We start with an 85-residue minibinder whose first helix lies across a beta sheet of its target, an OmpA-like domain-containing protein from Cupriavidus. The loop after that helix meets the target's C-terminal stretch, and the binder's own tail runs beside a target strand.

The target sequence: MIASKPLMATACLAVSLNALACKPLGLDTEVQFERSATTLTASNVRKLAHWHAAIVENFHDKGAYLGELKIAPSLGVSTRLAQQREGHLRLLLGQLGVKPDRLEIRTFAFKGSDPERTDIAGIGFEPDCPNPCCPGPEPMEKR

The starting binder: DEEEDKFFSRVRRKIHFFLYMLRKKGTKPSLKKYLANLSPEEQEMFIKMFAKAAGMSEEELRRMVEEDADFSPYANLTVTEDDYQ

The two are predicted to dock like this:
């Protein structure tokens, strides 16, 4: 079991093929709201835009975007603040060209204790099939 | 750890993407096929988190996956921070 010896037979090839078959590099990003802010700073907007530009370049927007936001009233993120943040993200992503029927944002209760994590929004992209992570029949979109 | 947090968040996103596909009209997504495209580590965590969130055992979930069951009843499931434990 020498990790530096790629001379292994079929088993090594099988492992390599799995790694190459589904390797969604750069498909996630995070942006951070300032405390109590309903909108992102200019630097975080640029970060999201640059990330989205890379998605367009590699996948031509053929996929779905999934966002995650937190509600944590005891840590300063009320339901209203979370809703305002969601509206901001939907508006911003729409301005970048993301179609509403290709965007799912989930906002849910944060169960941790670190206030800084309550301000982090996660955004991910899942490419349409077929792609290296979905070689079978198209699992979504009837058109 | 930050890297562990990224892993759990990625798997949660994979679960939510599958659920998003369940809600799209004109599709019949297969969890069996979807999981087969994930790494073994992602598959194991997906099973743990989904089963916890859905209130079923991992063994029952694995059986449903192997049988290529219809997961439409779970389309509104949400996985939270507590569900990967």
């Amino acid at each position: 079991m020498i990790a530096s010896k790629p001379l292994m037979a079929t088993a090594c090839l099988a492992v390599s093929l799995n790694a190459l078959a589904c390797k969604p590099l750069g498909l996630d990003t995070e942006v951070q709201f300032e405390r109590s802010a309903t909108t992102l700073t200019a630097s975080n907007v640029r970060k999201l835009a640059h990330w989205h530009a890379a998605i367009v370049e590699n996948f031509h927007d053929k996929g779905a975007y999934l966002g995650e936001l937190k509600i944590a009233p005891s840590l300063g993120v009320s339901t209203r603040l979370a809703q305002q943040r969601e509206g901001h993200l939907r508006l911003l992503l729409g301005q970048l060209g993301v179609k509403p029927d290709r965007l799912e944002i989930r906002t849910f209760a944060f169960k941790g204790s670190d206030p800084e994590r309550t301000d982090i929004a996660g955004i991910g992209f899942e490419p349409d099939c077929p792609n290296p992570c979905c070689p079978g029949p198209e699992p979504m979109e009837k058109r | 750890d930050e890297e562990e947090d990224k892993f759990f968040s990625r798997v949660r996103r994979k679960i939510h993407f599958f659920l998003y596909m369940l809600r799209k009209k004109g599709t019949k997504p297969s969890l069996k096929k979807y999981l087969a495209n994930l790494s073994p580590e992602e598959q194991e965590m997906f099973i743990k988190m989904f089963a916890k969130a859905a209130g079923m055992s991992e063994e029952e979930l694995r059986r449903m996956v192997e049988e290529d069951a219809d997961f439409s009843p779970y389309a509104n499931l949400t996985v939270t921070e507590d569900d990967y434990q």

All the structures and binding effects we discuss are computed, and none is measured. Each trial makes replacements in the baseline, the best binder so far.

Trial 1 combines E4R, H16L and F17L in the first helix. Glu4 has no lasting partner, His16 rests on target Arg106, and Phe17 covers target Ala64, Leu66, Glu126 and Met140. We expect a much weaker binder. No reliable pose emerges; leucine may be a poor substitute for those rings, but the replacements cannot be judged separately.

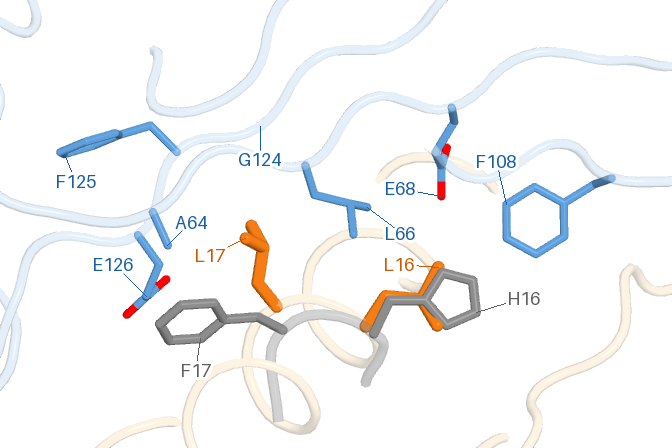
F17L and H16L near target Ala64, Leu66 and Glu126, with old side chains gray, new ones orange and target residues blue. Dashes in these pictures mark polar contacts in a single prediction; the text follows the consensus of the predictions, so the two can differ.

Trial 2 makes R12F, R13K and L77D. In the helix, Arg12 forms a salt bridge with target Glu68 and Arg13 with target Asp28, while the tail's Leu77 backbone hydrogen-bonds to target Arg106. This too is expected to bind far more weakly. Its placement is uncertain, so disrupted charge pairing is only a possibility.

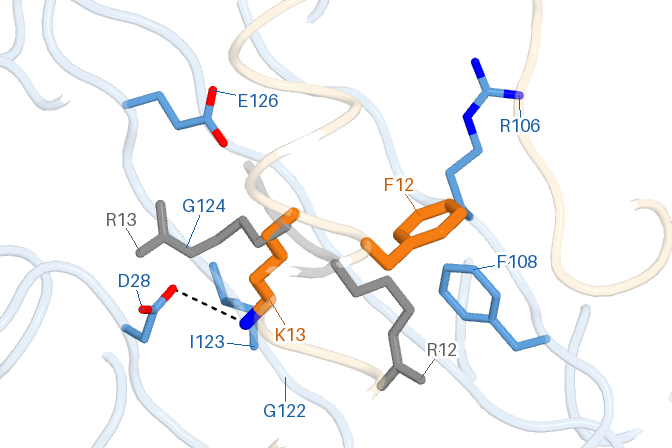
R13K and R12F, with target Asp28, Arg106 and Phe108.

In trial 3, P29Y changes a loop proline that grazes target Pro139. The prediction is a weaker binder. The tyrosine lies along target Pro135, Gly136 and Pro137, but the pose shifts, parting binder Met21 from target Met140 and breaking binder Thr78's hydrogen bond to target Arg106. Those losses may outweigh the gain.

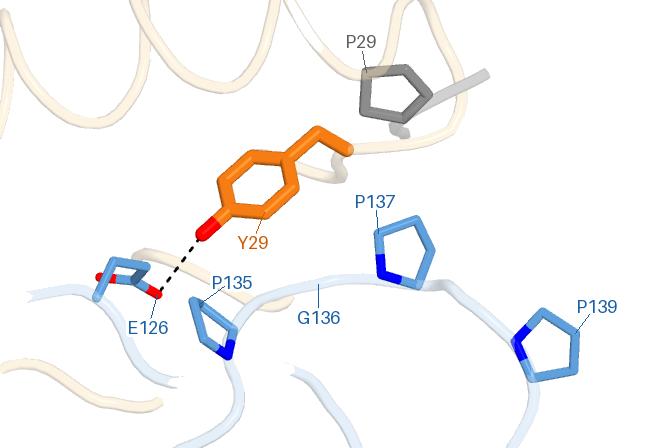
P29Y beside target Pro135, Gly136, Pro137 and Pro139.

Trial 4 is K25L, at the end of the first helix, where the lysine just reaches target Lys142. Binding is expected to weaken. Leucine finds no steady partner, and as the binder shifts, its Met21 leaves target Met140. A hydrophobic side chain probably has little to offer at this edge.

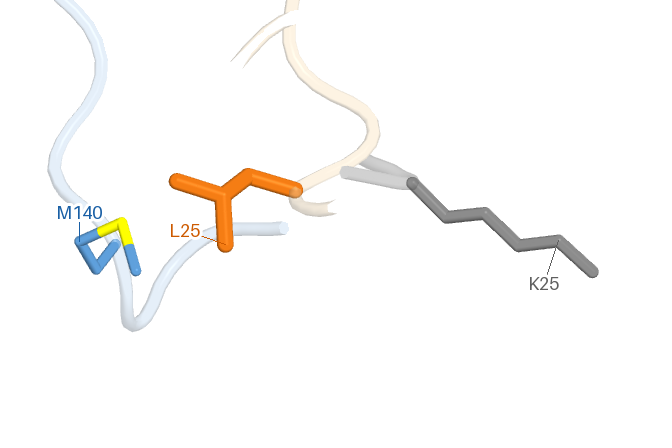
K25L near target Met140, with the old binder laid onto the new pose.

Trial 5 brings together D5P, F17R and M21V, all in the first helix. Asp5 pairs with target Arg117, Phe17 covers the patch around target Leu66, and Met21 leans on target Pro139 and Met140. A weaker binder is expected. In a shifted pose, Arg17 gains a salt bridge to target Asp128, but Pro5 loses its predecessor's pairing and Val21 hardly reaches Met140. Proline may also disturb the helix, though no single cause is isolated.

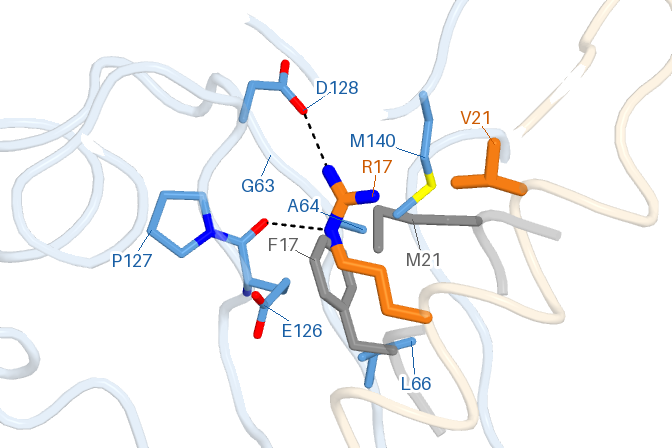
F17R and M21V among target Leu66, Glu126, Asp128 and Met140.

Trial 6, T27Q, alters a loop threonine lying against target Met140 and Glu141. The variant is expected to be a weaker binder. Glutamine contacts target Pro139 instead, suggesting that the short, branched threonine fits this turn better.

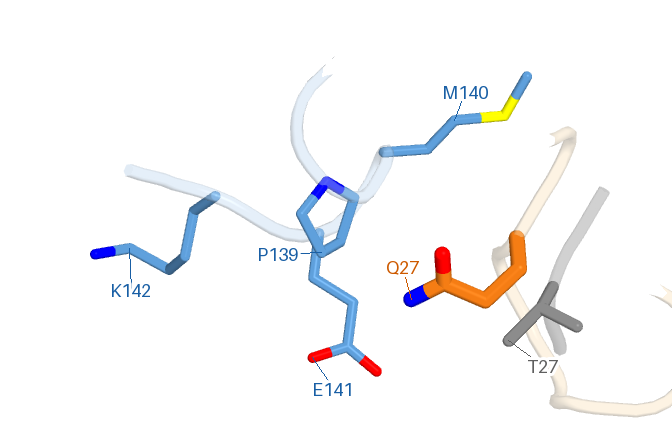
T27Q with target Pro139, Met140 and Glu141.

Trial 7 makes M21Y, replacing the methionine that rests on target Pro139 and Met140. We expect a stronger binder, and this becomes the baseline. Tyr21 hydrogen-bonds to target Glu126 and lies against target Gly136 and Pro137. The pose adjusts, letting binder His16 hydrogen-bond to target Glu68. A broad ring with a polar tip seems well suited to a surface that mixes proline with a carboxylate.

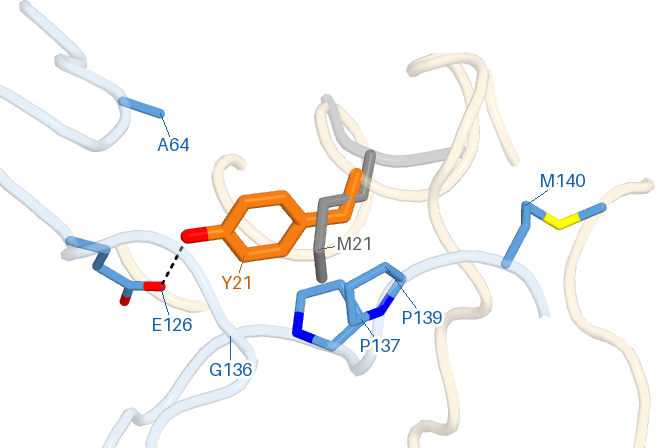
M21Y among target Glu126, Gly136, Pro137 and Met140.

Trial 8 reverses a charge in the tail with E81R, where the glutamate touches target Phe110 and Lys111. The expected result is a much weaker binder. There is no trustworthy pose to inspect, but repulsion is plausible, since target Lys70, Lys111 and Arg117 make this neighborhood positive.

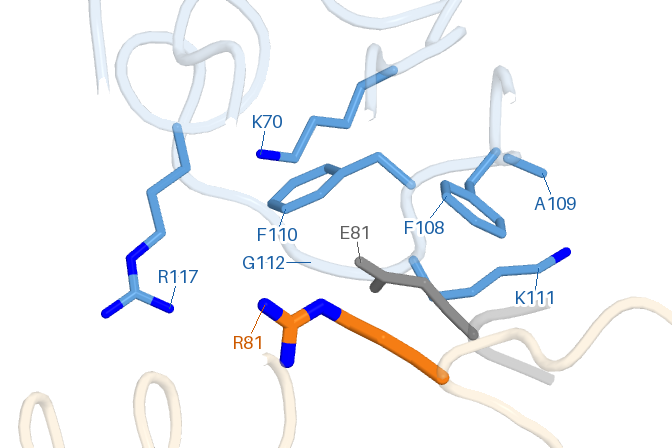
E81R near target Lys70, Phe110, Lys111 and Arg117.

In trial 9, K25E replaces a lysine that has no steady contact in this baseline. Predicted binding is weaker. The glutamate only brushes target Lys142, and the hydrogen bonds from binder His16 to target Glu68 and binder Tyr21 to target Glu126 disappear. The cost seems to fall elsewhere along the helix.

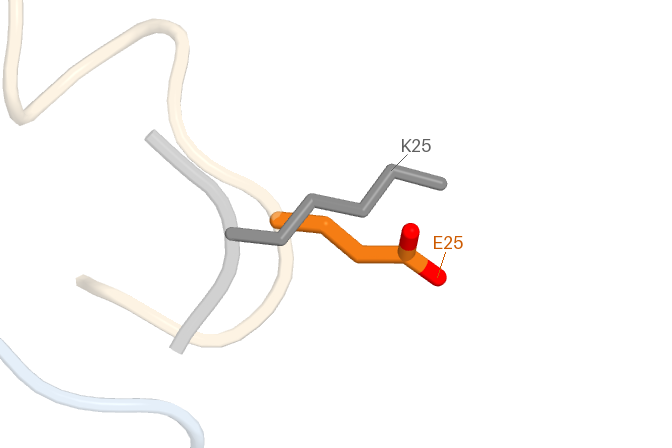
K25E, with no target residue close enough to draw.

Trial 10 is D83F, at a tail aspartate with no lasting target contact. This is expected to be a stronger binder, so we carry it forward with M21Y. Phenylalanine finds no partner either, although binder Arg12 now rests against target Glu68, near the like charge of target Lys70. The contacts do not really explain the improvement.

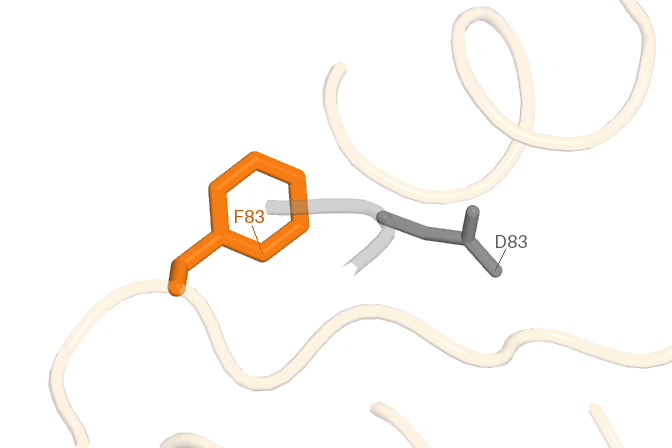
D83F, with the old binder laid onto the new pose and no target residue near enough to draw.

Trial 11 makes R13Y. Arg13 lies over target Leu66 and forms salt bridges with target Asp28 and Glu68. A far weaker binder is predicted. Tyrosine touches those same residues and even hydrogen-bonds to the backbone of target Gly122 and Ile123, but the salt bridges are gone. Extra contact apparently cannot replace a positive charge between acidic side chains.

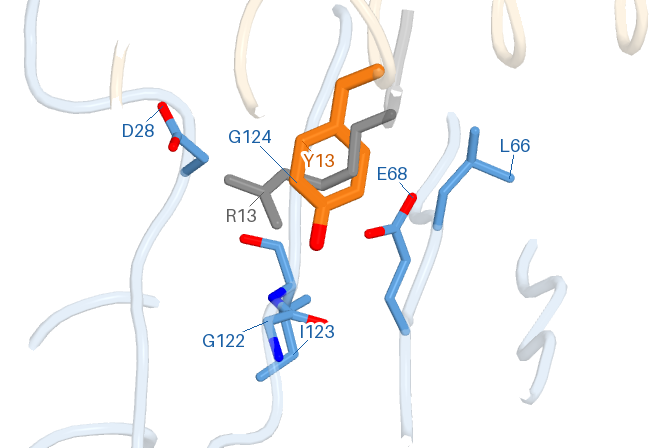
R13Y among target Asp28, Leu66, Glu68, Gly122 and Ile123.

Trial 12 combines Y21A, K28L and T80K. Tyr21 hydrogen-bonds to target Glu126, Lys28 in the loop leans on target Met140, and Thr80 in the tail skims target Phe108, Ala109 and Lys111. We expect much weaker binding. The pose moves: Ala21 keeps only target Pro137, Leu28 adds a backbone hydrogen bond with Met140, and Lys80 has no steady partner. Losing the tyrosine is a likely contributor, though it is not tested alone.

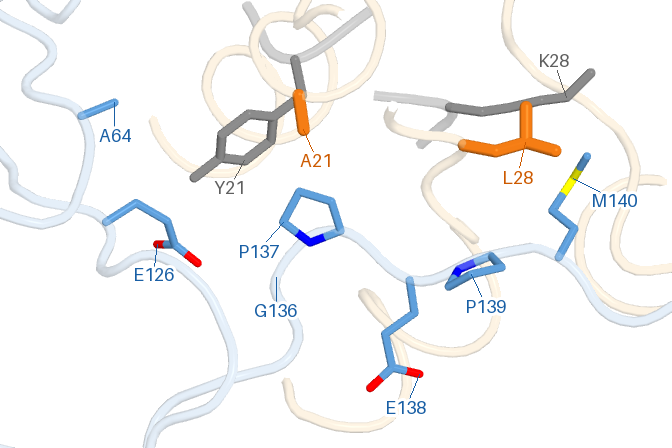
Y21A and K28L with target Glu126, Pro137 and Met140.

Trial 13, R13Q, returns to the arginine between target Asp28 and Glu68. It is expected to give a much weaker binder. Glutamine still touches target Leu66 and Glu68 but forms no salt bridge. With an aromatic and an amide faring alike, the missing charge is the simplest explanation.

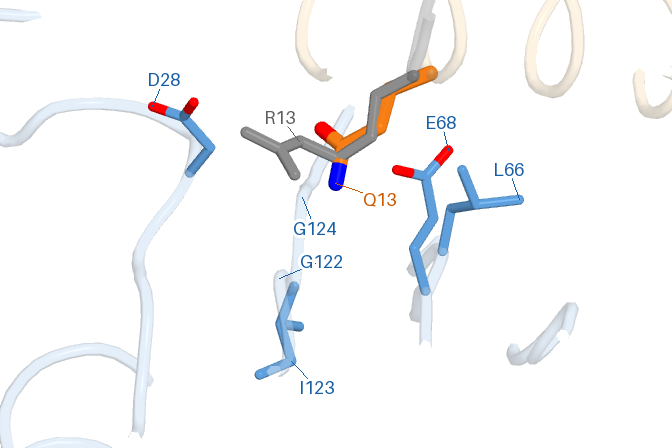
R13Q beside target Asp28, Leu66 and Glu68.

Trial 14 makes P29Y, Y84K and Q85G. Pro29 now rests on target Pro137; at the tail's tip, Tyr84 has no steady contact and Gln85 grazes target Lys111 and Gly112. The combination is expected to be a stronger binder and becomes the baseline. In a shifted pose, Tyr29 lies on target Pro139 and Met140, and binder Lys25 forms a salt bridge with target Glu138. Neither new tail residue holds the target. P29Y alone lowered predicted binding in trial 3, so its effect may depend on context, perhaps Tyr21, or the tail replacements may supply the gain.

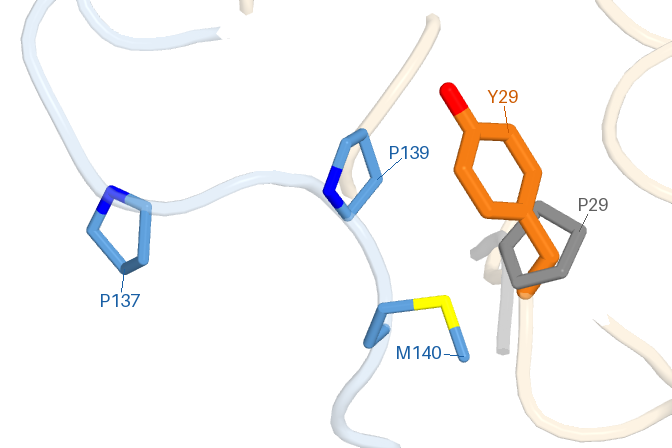
P29Y with target Pro137, Pro139 and Met140.

Trial 15 is F8E, at a first-helix phenylalanine with no regular target partner. The prediction is a much weaker binder. Glutamate makes no contact either, yet binder Arg12 stops resting on target Glu68 and binder Tyr21 loses its hydrogen bond to target Glu126. Perhaps Phe8 supports the binder's own structure; its target contacts cannot tell us.

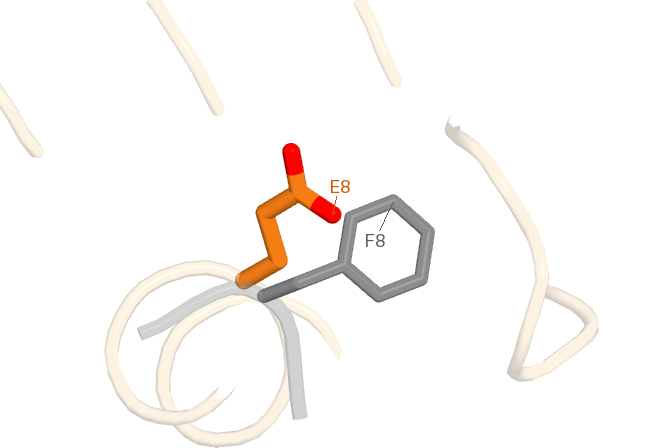
F8E, with no target residue within drawing range.

Trial 16 joins K6R, F8E and Y20F. Lys6 and Phe8 have no steady contacts, while Tyr20 touches target Glu104 and hydrogen-bonds to the backbone of target Asp101. We expect a weaker binder. The pose shifts, Arg6 pairs with target Glu30, and Phe20 meets target Ala64 and Glu104 without the hydrogen bond. The drop is smaller than with F8E alone, so the new salt bridge may compensate in part, as might Y20F.

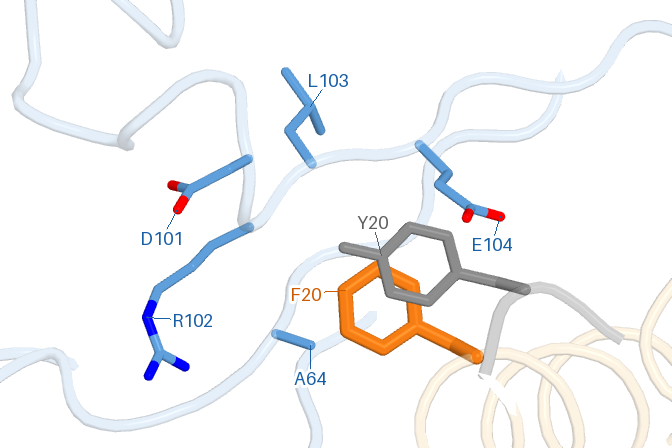
Y20F near target Ala64, Asp101 and Glu104.

Trial 17 combines F8E, S9G and K84R. Of the old residues only Ser9 reaches the target, lightly, at Glu30 and Glu68. This design is expected to bind far more weakly. None of the new residues makes steady contact, and the pose moves. F8E could account for that, and glycine may loosen the helix further.

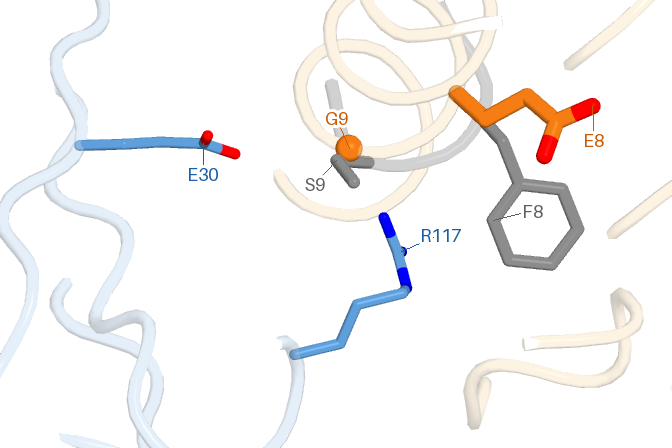
S9G and F8E with target Glu30 and Arg117.

Trial 18 makes T80D. In this baseline Thr80 nestles against target Phe108 and Ala109 and shares a backbone hydrogen bond with target Lys111. A much weaker binder is expected. Aspartate loses that bond and only skims Phe108 and Ala109. Despite the positive residues nearby, this small nonpolar site seems to prefer threonine, with its methyl group, to a carboxylate.

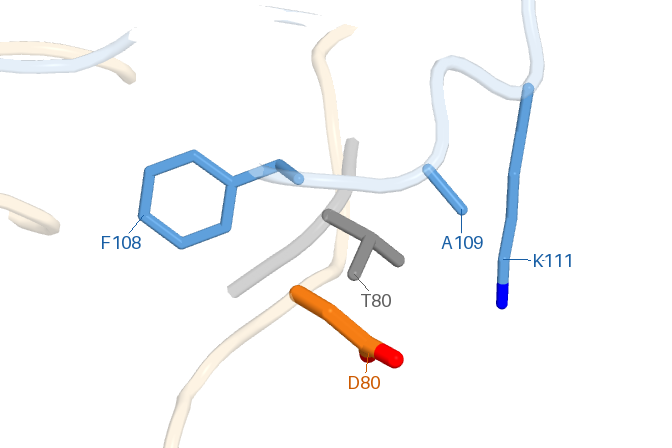
T80D beside target Phe108, Ala109 and Lys111.

The best design overall comes from trial 14. It carries M21Y, P29Y, D83F, Y84K and Q85G, has a confidently predicted interface, and is expected to be a much stronger binder than the starting design.

Its sequence: DEEEDKFFSRVRRKIHFFLYYLRKKGTKYSLKKYLANLSPEEQEMFIKMFAKAAGMSEEELRRMVEEDADFSPYANLTVTEDFKG

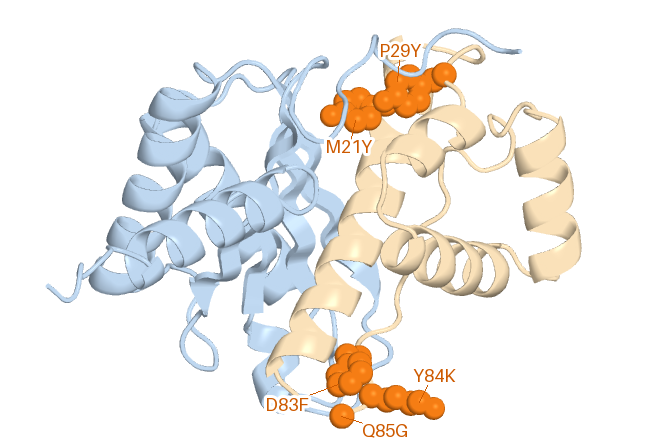
The whole final complex, with the target pale blue, the binder pale orange and side chains that differ from the start as orange spheres.

So what does this target want? The predictions favor a helix that brings positive side chains to the sheet's acidic ones. The clearest case is binder Arg13 between target Asp28 and Glu68, accompanied by binder Arg12, Lys14 and Arg23 facing target Glu68, Glu126 and Glu104. They also favor rings across the sheet: binder His16 and Phe17 over target Leu66, although these are only replaced in combinations, and a tyrosine at binder position 21 that can hydrogen-bond to target Glu126.

At the edges, the favored binder keeps Lys25 and Thr27 and, in this context, lays Tyr29 against target Pro139 and Met140. Its tail holds Thr80 against target Phe108 and Ala109, with acidic Glu81 and Asp82 near the target's positive patch. The predictions argue against neutralizing binder position 13, making position 81 positive, or putting a carboxylate at position 80, and equally against one at position 8, even though the phenylalanine there has no steady contact with the target.